# Mutating a nanobody against plastocyanin

The target was plastocyanin: MLRKSGLLALALAGHAAPLHAEEHYVLMMGAGYFPDVVYPVVGDTVRFVNSGDAAMMATATDGSWTTGSLPPEAVYILPVTEGLTQEYTNGLSLESDSFVSGVIDHANRAPIELENNQ

The starting binder was this nanobody, numbered sequentially along its chain: QVQLQESGGGLVQAGGSLRLSCAASGYSISNYVVGWYRQAPGKEREFVAAIKSDGRTYYADSVKGRFTISRDNAKNTVYLQMNSLKPEDTAVYYCAAKYSRDSKFSSYWGQGTQVTVSS

The predicted pose of the binder on its target:
């Protein structure tokens, strides 16, 4: 029986200390992202989950990263790296009624503000 | 204006249970995705659970099997049943709602309710 066969790579990922890395969920809902802003630090991940009934994507505004087209219930895990482009969209034209966008704000650590409660 | 009010937090022993409520006023939440987030001291807010208008649910891995989100549209309220609580679940819990049909609407957030799990 092989010891530590392909698990060495997984063990190294586990040794990347989950205590230092957090996962930030973003639900893709067809008509938007929930939450539409997350505040990770470099080294965290963003977990995109397509909770809608149709394929959807999240694509950096400069094209530097993308989930690709995710079918319903599919998951994409995006590492937050130094210099990661913060703004992303669903890839539709700004003129589209279906255009949606979100932000991965790894430069600030401000808490989420209460909107429309003021 | 839409307002969300959390309730049901408190102090509980490890292994215990609490049920949080998120009551909405001003709008029906039947067409909203409603989620629970929590923030422990010195940490950023993290996702806990969400429920869509059609009843589908999503959970953070750390709470799967222990927490259950549900909605009662007649009472305009969403619940988070928290079982098998651990000290690591200690946080302020916030509910949030986002209208699922128009990307231009902002999310609504409650003021939060404290949950403290003692060992």
């Amino acid at each position: 029986m092989l010891r530590k066969s392909g698990l060495l790579a997984l063990a190294l990922a586990g040794h990347a200390a989950p205590l230092h890395a957090e996962e930030h969920y973003v639900l893709m809902m067809g008509a938007g992202y929930f939450p539409d802003v997350v505040y990770p630090v470099v080294g965290d991940t963003v977990r995109f989950v397509n909770s809608g009934d149709a394929a959807m994507m999240a694509t950096a505004t400069d094209g530097s990263w993308t989930t690709g087209s995710l079918p319903p219930e599919a998951v994409y895990i995006l590492p937050v790296t130094e210099g990661l482009t913060q703004e992303y969209t669903n890839g539709l034209s700004l003129e589209s009624d279906s255009f949606v966008s979100g932000v991965i704000d790894h430069a600030n650590r401000a808490p989420i503000e209460l909107e429309n409660n003021q | 204006q839409v307002q969300l009010q959390e309730s049901g937090g408190g102090l509980v022993q490890a292994g215990g249970s609490l049920r949080l409520s998120c009551a909405a006023s001003g709008y029906s939440i039947s067409n909203y995705v409603v989620g629970w987030y929590r923030q422990a001291p010195g940490k950023e807010r993290e996702f806990v659970a969400a429920i869509k208008s059609d009843g589908r649910t999503y959970y953070a891995d750390s709470v799967k099997g222990r927490f259950t989100i549900s909605r009662d549209n007649a009472k305009n309220t969403v619940y988070l049943q928290m079982n098998s609580l651990k000290p690591e679940d200690t946080a302020v819990y916030y509910c949030a709602a986002k209208y699922s049909r128009d990307s231009k609407f902002s999310s609504y957030w409650g003021q939060g309710t404290q949950v403290t799990v003692s060992s």

Every structure and outcome here came from computation, and none was measured in an assay.

## Round 1: Ser100Ile and Ser106Gln

The binder's CDR3 loop received Ser100Ile and Ser106Gln, and the predicted outcome was a loss of affinity. Ser100 had only grazed target Ala31, and Ser106 target Asn116. With the larger side chains, the binder could not be placed confidently on the target. Such faint contacts explained little, and neither mutation could be blamed alone. The starting design remained the running best.

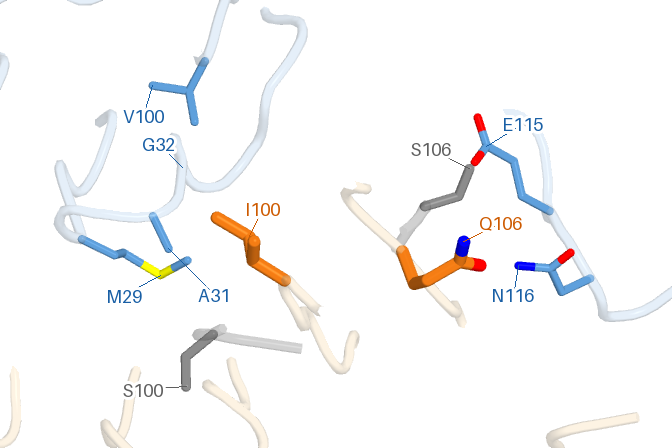
Ser100Ile and Ser106Gln overlaid on the earlier pose near target Ala31 and Asn116, with old side chains gray, new ones orange and target residues blue. Each close-up shows one of several predicted models, with close polar atoms joined by dashes; the text counts only contacts that most of the models share.

## Round 2: Lys52Thr and Arg56Lys

Two changes were made to CDR2, Lys52Thr and Arg56Lys, and predicted binding improved greatly. Lys52 had rested against target Ser51 and hydrogen-bonded to its backbone, whereas the shorter Thr52 hardly reached it. Lys56 took over that backbone bond and kept the arginine's salt bridge to target Glu73, though not the one to Asp53.

In the framework, binder Glu44 left target Arg109 for a hydrogen bond to His24, near the like-charged Asp44, and binder Lys43 lost its salt bridge to target Glu22. The binder may have settled differently, but this round could not divide the credit. Both mutations were carried forward.

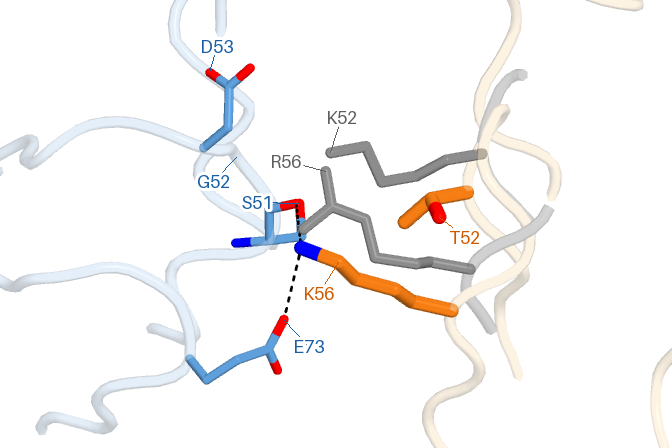
Lys52Thr and Arg56Lys beside target Ser51, Asp53 and Glu73.

## Round 3: Thr52Lys

The reversal Thr52Lys was expected to weaken the complex severely. Threonine's light touch on target Ser51 gave way to a binder with no reliable placement. Since Lys56 stayed, this isolated Thr52 as important, perhaps because a long, charged chain crowded the space beside Ser51. Thr52 was kept.

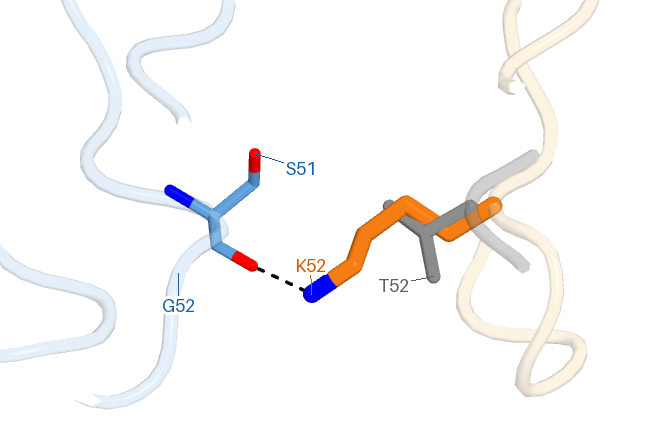
Thr52Lys next to target Ser51 and Gly52.

## Round 4: Lys56Gln

Introduced into the running best, Lys56Gln was a setback for predicted binding. The neutral glutamine only brushed target Ser51 and Glu73, giving up the backbone hydrogen bond and the salt bridge. A new bond from binder Arg45 to the backbone of target Pro111 did not compensate. This acidic patch seemed to favor a positive charge, and Lys56 stayed.

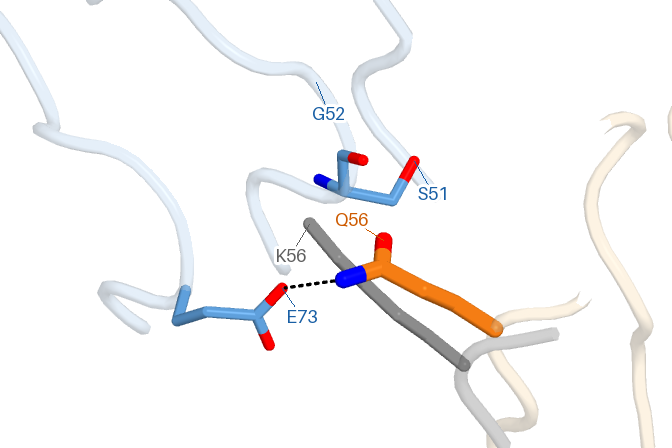
Lys56Gln with target Ser51 and Glu73.

## Round 5: Lys98Val

There was reason to expect that Lys98Val, in CDR3, made binding far weaker. Lys98 had lain against target Met29, Gly32, Tyr33 and Phe34, and the variant had no convincing bound arrangement. Lysine's long hydrocarbon stem can cover a nonpolar surface, and valine probably lacked the reach. The mutation was dropped.

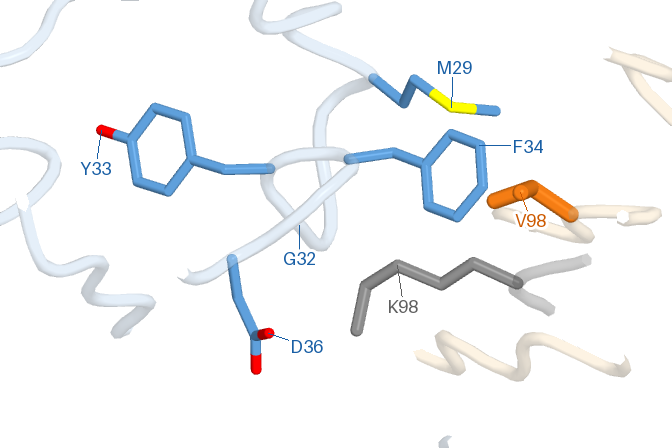
Lys98Val among target Met29, Tyr33, Phe34 and Asp36.

## Round 6: Ser107Glu

Carrying Ser107Glu in CDR3, the binder was predicted to bind better than the running best. Serine had offered a hydrogen bond to target Asp36. Glutamate stretched along target Phe34, Pro35 and Asp36 and bonded to the Asp36 backbone, which apparently outweighed bringing two negative charges together.

Elsewhere, binder Lys56 gained a salt bridge to target Asp53 and binder Tyr58 settled against target Glu73, while binder Tyr37 lost its packing with target Phe34. Glu107 joined the running best.

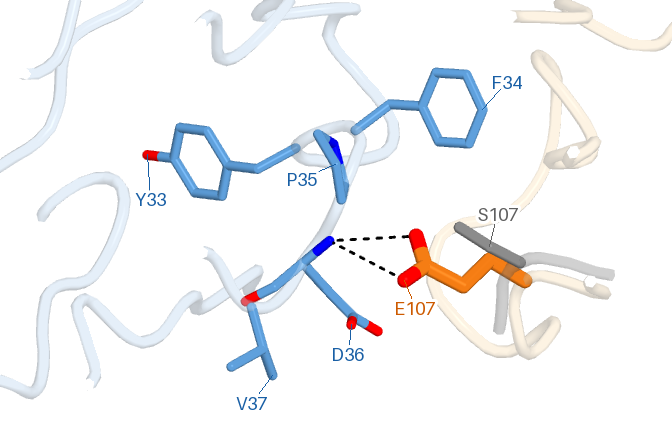
Ser107Glu alongside target Phe34, Pro35 and Asp36.

## Round 7: Val33Met

For Val33Met, in CDR1, the predicted outcome was essentially no change in affinity. Methionine kept valine's contacts with target Met29 and Phe34 and also reached Leu27, but binder Tyr58 lost its own contact with that leucine. One hydrophobic contact seemed to have been traded for another, and Val33 was retained.

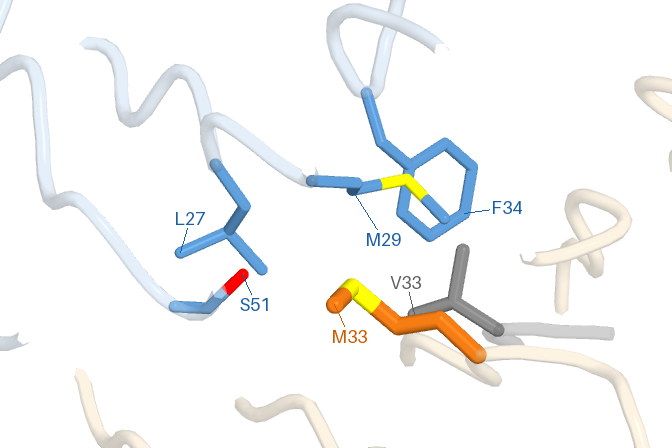
Val33Met facing target Leu27, Met29 and Phe34.

## Round 8: Ala97Leu

The binder's CDR3 was changed by Ala97Leu, and modelled binding declined steeply. Ala97 had made only glancing contact with target Phe34, and the leucine variant could not be positioned with confidence. The added bulk may have disturbed the base of the loop, between the target-facing Ala96 and Lys98. Alanine stayed.

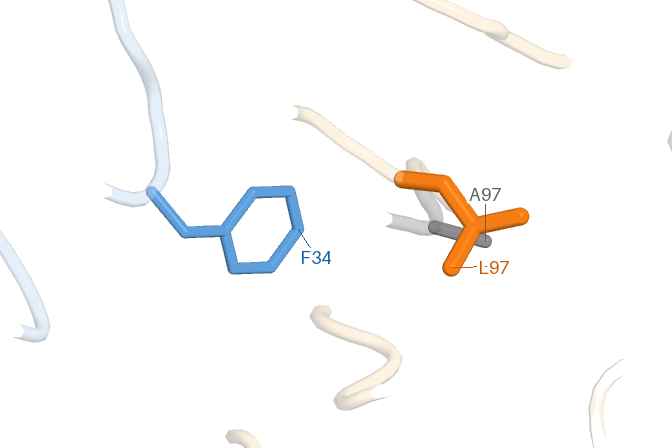
Ala97Leu overlaid on the earlier pose near target Phe34.

## Round 9: Ser103Ile and Glu107Arg

Together, Ser103Ile and Glu107Arg in CDR3 were expected to weaken the complex greatly. Ser103 had skimmed target Ala31, Phe99 and Val100, while Glu107 had lain along target Phe34 to Asp36. No dependable complex emerged. Glu107 had more contact to lose, but the pair alone could not settle the cause. Both were discarded.

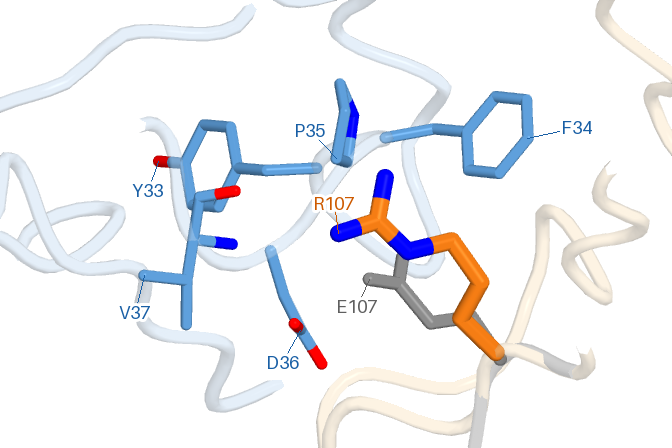
Glu107Arg overlaid on the earlier pose by target Phe34, Pro35 and Asp36.

## Round 10: Ser103Gln

Introduced alone, Ser103Gln was a neutral change for predicted binding. Glutamine leaned on target Val100, and its backbone hydrogen-bonded to that of target Ala31, while binder Tyr58 lost its packing against target Glu73. Closer contact at this position brought no clear net benefit, so Ser103 remained.

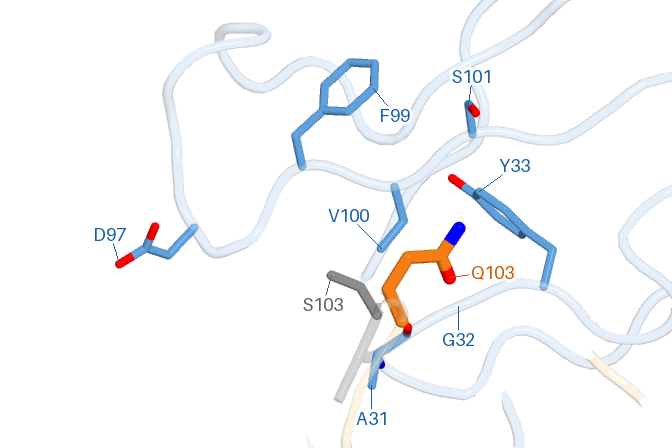
Ser103Gln near target Ala31, Phe99 and Val100.

## Round 11: Val33Leu and Ser103Asp

There was reason to expect that Val33Leu with Ser103Asp made binding much weaker. Val33 had sat against target Met29 and Phe34, and Ser103 loosely by target Ala31, Phe99 and Val100. The variant's placement was uncertain. Leucine's branching might have fitted poorly, or aspartate's charge might have been costly among nonpolar neighbors. Neither was isolated, and neither was kept.

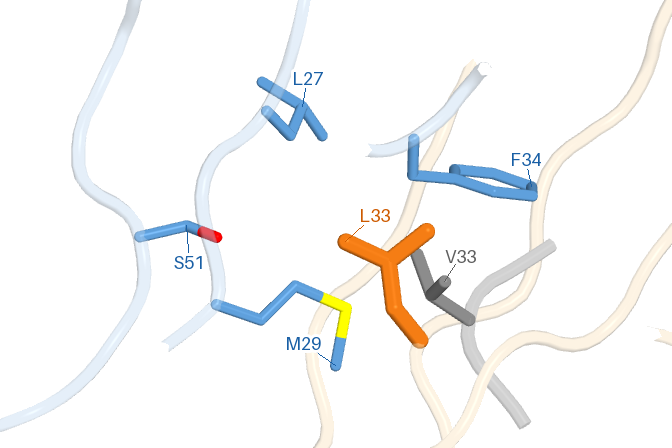
Val33Leu with target Leu27, Met29 and Phe34.

## Round 12: Tyr99Val and Glu107Trp

Carrying Tyr99Val and Glu107Trp in CDR3, the binder fell far below the running best in predicted binding. Tyr99 had scarcely met target Met29, whereas Glu107 had bonded to the backbone of target Asp36. No trustworthy pose was found. Tryptophan may have been too bulky, or the loop may have needed tyrosine for its shape. The pair was dropped.

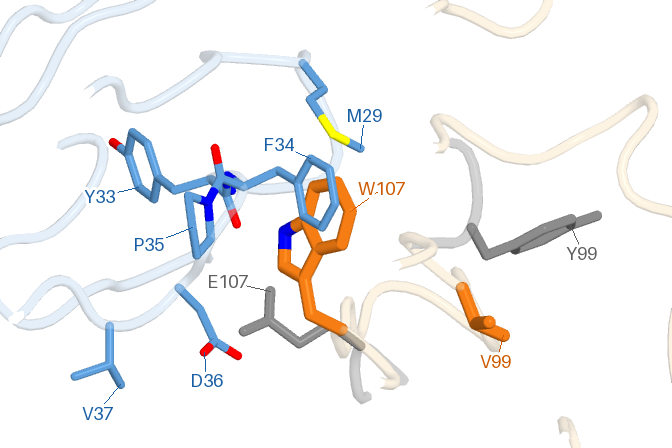
Tyr99Val and Glu107Trp overlaid on the earlier pose near target Met29, Phe34 and Asp36.

## Round 13: Glu107Arg

For Glu107Arg by itself, the predicted outcome was a large loss of affinity. A positive charge might seem a natural partner for target Asp36, yet the binder no longer had a well-defined position. Glutamate's fit along target Phe34 and Pro35, and its ability to accept a backbone hydrogen bond, probably mattered more than charge pairing. Glu107 stayed.

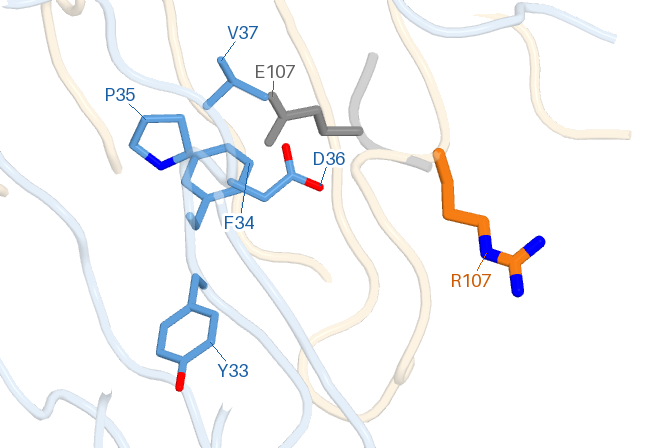
Glu107Arg beside target Phe34, Pro35 and Asp36.

## Round 14: Lys56Arg

The change Lys56Arg restored an original CDR2 residue, and computed binding stayed about the same. Arginine matched lysine's hydrogen bond to the target Ser51 backbone and its salt bridges to Asp53 and Glu73. Either positive side chain seemed to serve, which further pointed to Thr52 as the source of the gain in round 2. Lys56 was retained.

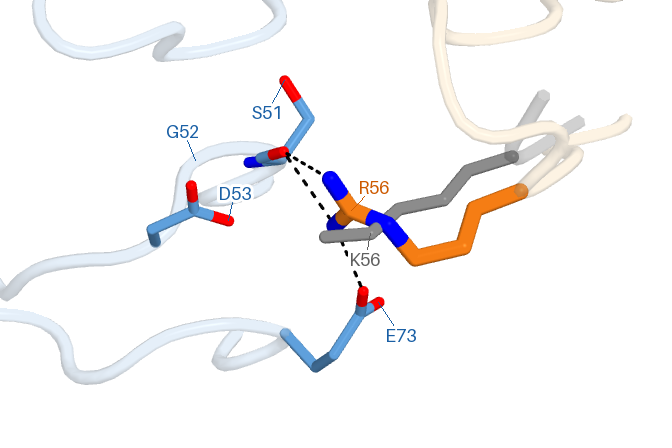
Lys56Arg with target Ser51, Asp53 and Glu73.

## Round 15: Gly35Tyr

Gly35Tyr, at the end of CDR1, was expected to weaken the complex sharply. Glycine had been just within reach of target Phe34, and the variant gave no credible pose. Having no side chain, glycine probably left room for the target's ring that tyrosine would fill. Gly35 was kept.

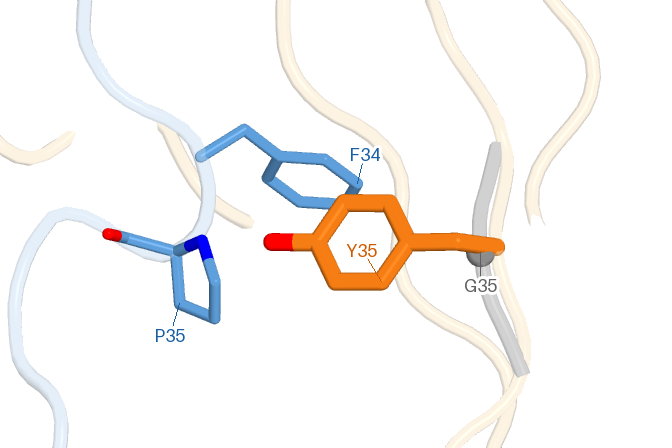
Gly35Tyr overlaid on the earlier pose by target Phe34 and Pro35.

## Round 16: Ala97Val

Introduced into CDR3, Ala97Val was a major setback for predicted binding. As with leucine, replacing the alanine at the fringe of target Phe34 left the binder's position unresolved. Even a modest increase in size appeared to be too much, and Ala97 remained.

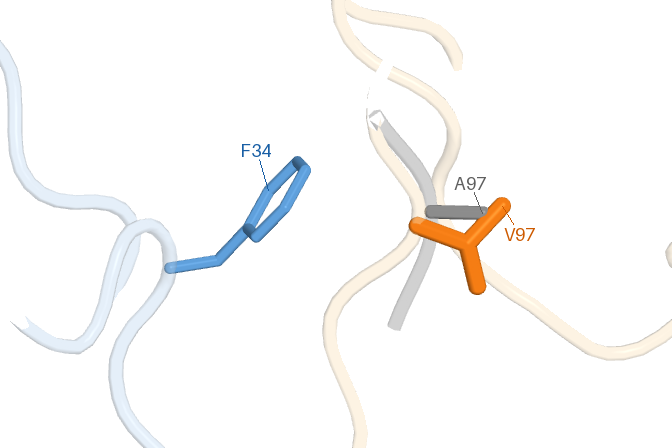
Ala97Val overlaid on the earlier pose near target Phe34.

## Round 17: Tyr58Lys

There was reason to expect that Tyr58Lys, in CDR2, made binding far weaker. Tyrosine had covered target Leu27, Val49, Ser51 and Glu73 and hydrogen-bonded to Glu73. Lysine could in principle pair with that glutamate, but no reliable complex was predicted. A flexible chain was probably a poor substitute for the broad ring, and Tyr58 stayed.

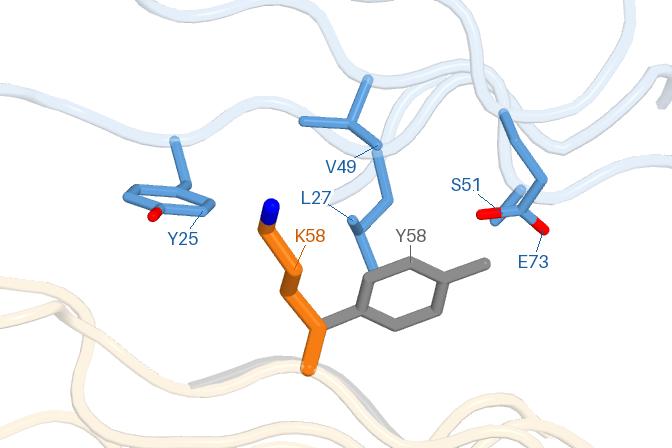
Tyr58Lys overlaid on the earlier pose among target Leu27, Val49, Ser51 and Glu73.

## Round 18: Val33Tyr

Carrying Val33Tyr in CDR1, the binder improved on the running best in predicted binding. Tyrosine preserved the contacts with target Met29 and Phe34, extended to Leu27 and Ser51, and hydrogen-bonded to both the side chain and backbone of Ser51. Methionine had reached Leu27 without benefit, so the ring and its hydroxyl likely made the difference. The mutation was carried forward.

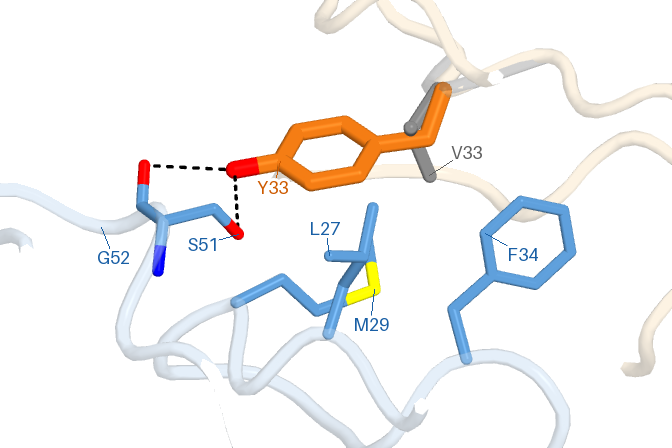
Val33Tyr facing target Leu27, Met29, Phe34 and Ser51.

## Round 19: Thr52Asn

For Thr52Asn, in CDR2, the predicted outcome was a large loss of affinity. Both residues merely grazed target Ser51, so the local contacts did not explain it. Elsewhere, binder Glu44, Lys56 and Tyr94 lost hydrogen bonds to the target backbone at Val41, Ser51 and Ile112, respectively, while binder Ser103 gained a backbone bond to target Ala31. Threonine's compact, branched shape may have helped seat the whole binder. Thr52 was kept.

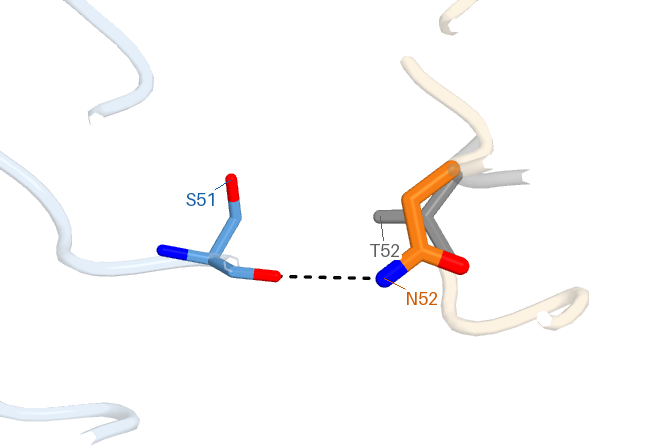
Thr52Asn next to target Ser51.

## The best design

The best design came from round 18 and carried Val33Tyr, Lys52Thr, Arg56Lys and Ser107Glu. Its interface was modelled with confidence, and it was predicted to bind far better than the starting nanobody.

Its sequence was: QVQLQESGGGLVQAGGSLRLSCAASGYSISNYYVGWYRQAPGKEREFVAAITSDGKTYYADSVKGRFTISRDNAKNTVYLQMNSLKPEDTAVYYCAAKYSRDSKFSEYWGQGTQVTVSS

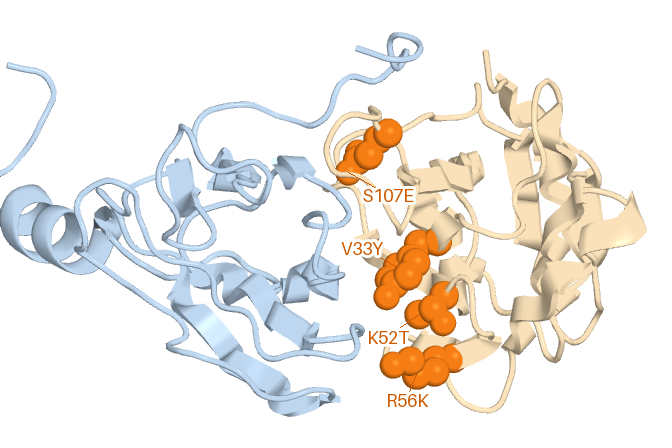
The whole final complex, with the target pale blue, the binder pale orange and the side chains that differ from the start as orange spheres.

## What this target wants from a binder

The predictions favored covering the target's nonpolar patch of Leu27, Met29 and Phe34 with side chains that could also bond to its polar rim. Binder tyrosines at 33 and 58 did this, reaching target Ser51 and Glu73, respectively. So did the long binder Lys98, which formed a salt bridge with target Asp36, and binder Glu107, which bonded to that residue's backbone.

In CDR2, the predictions favored threonine at 52 and a positive charge, lysine or arginine, at 56 facing target Glu73. Framework contacts, never tested by mutation, widened the interface: binder Phe47 met target Tyr25, binder Glu44 met target His24, and binder Arg45, Tyr94 and Trp109 gathered around target Leu114.

The changes to avoid, by these predictions, were added bulk at binder Gly35 or Ala97, lysine or asparagine at 52, loss of the charge at 56 or the ring at 58, and a short side chain at 98. Charge matching alone was a poor guide, since both Tyr58Lys and Glu107Arg put a positive residue at a position facing a target acid and sharply lowered predicted binding.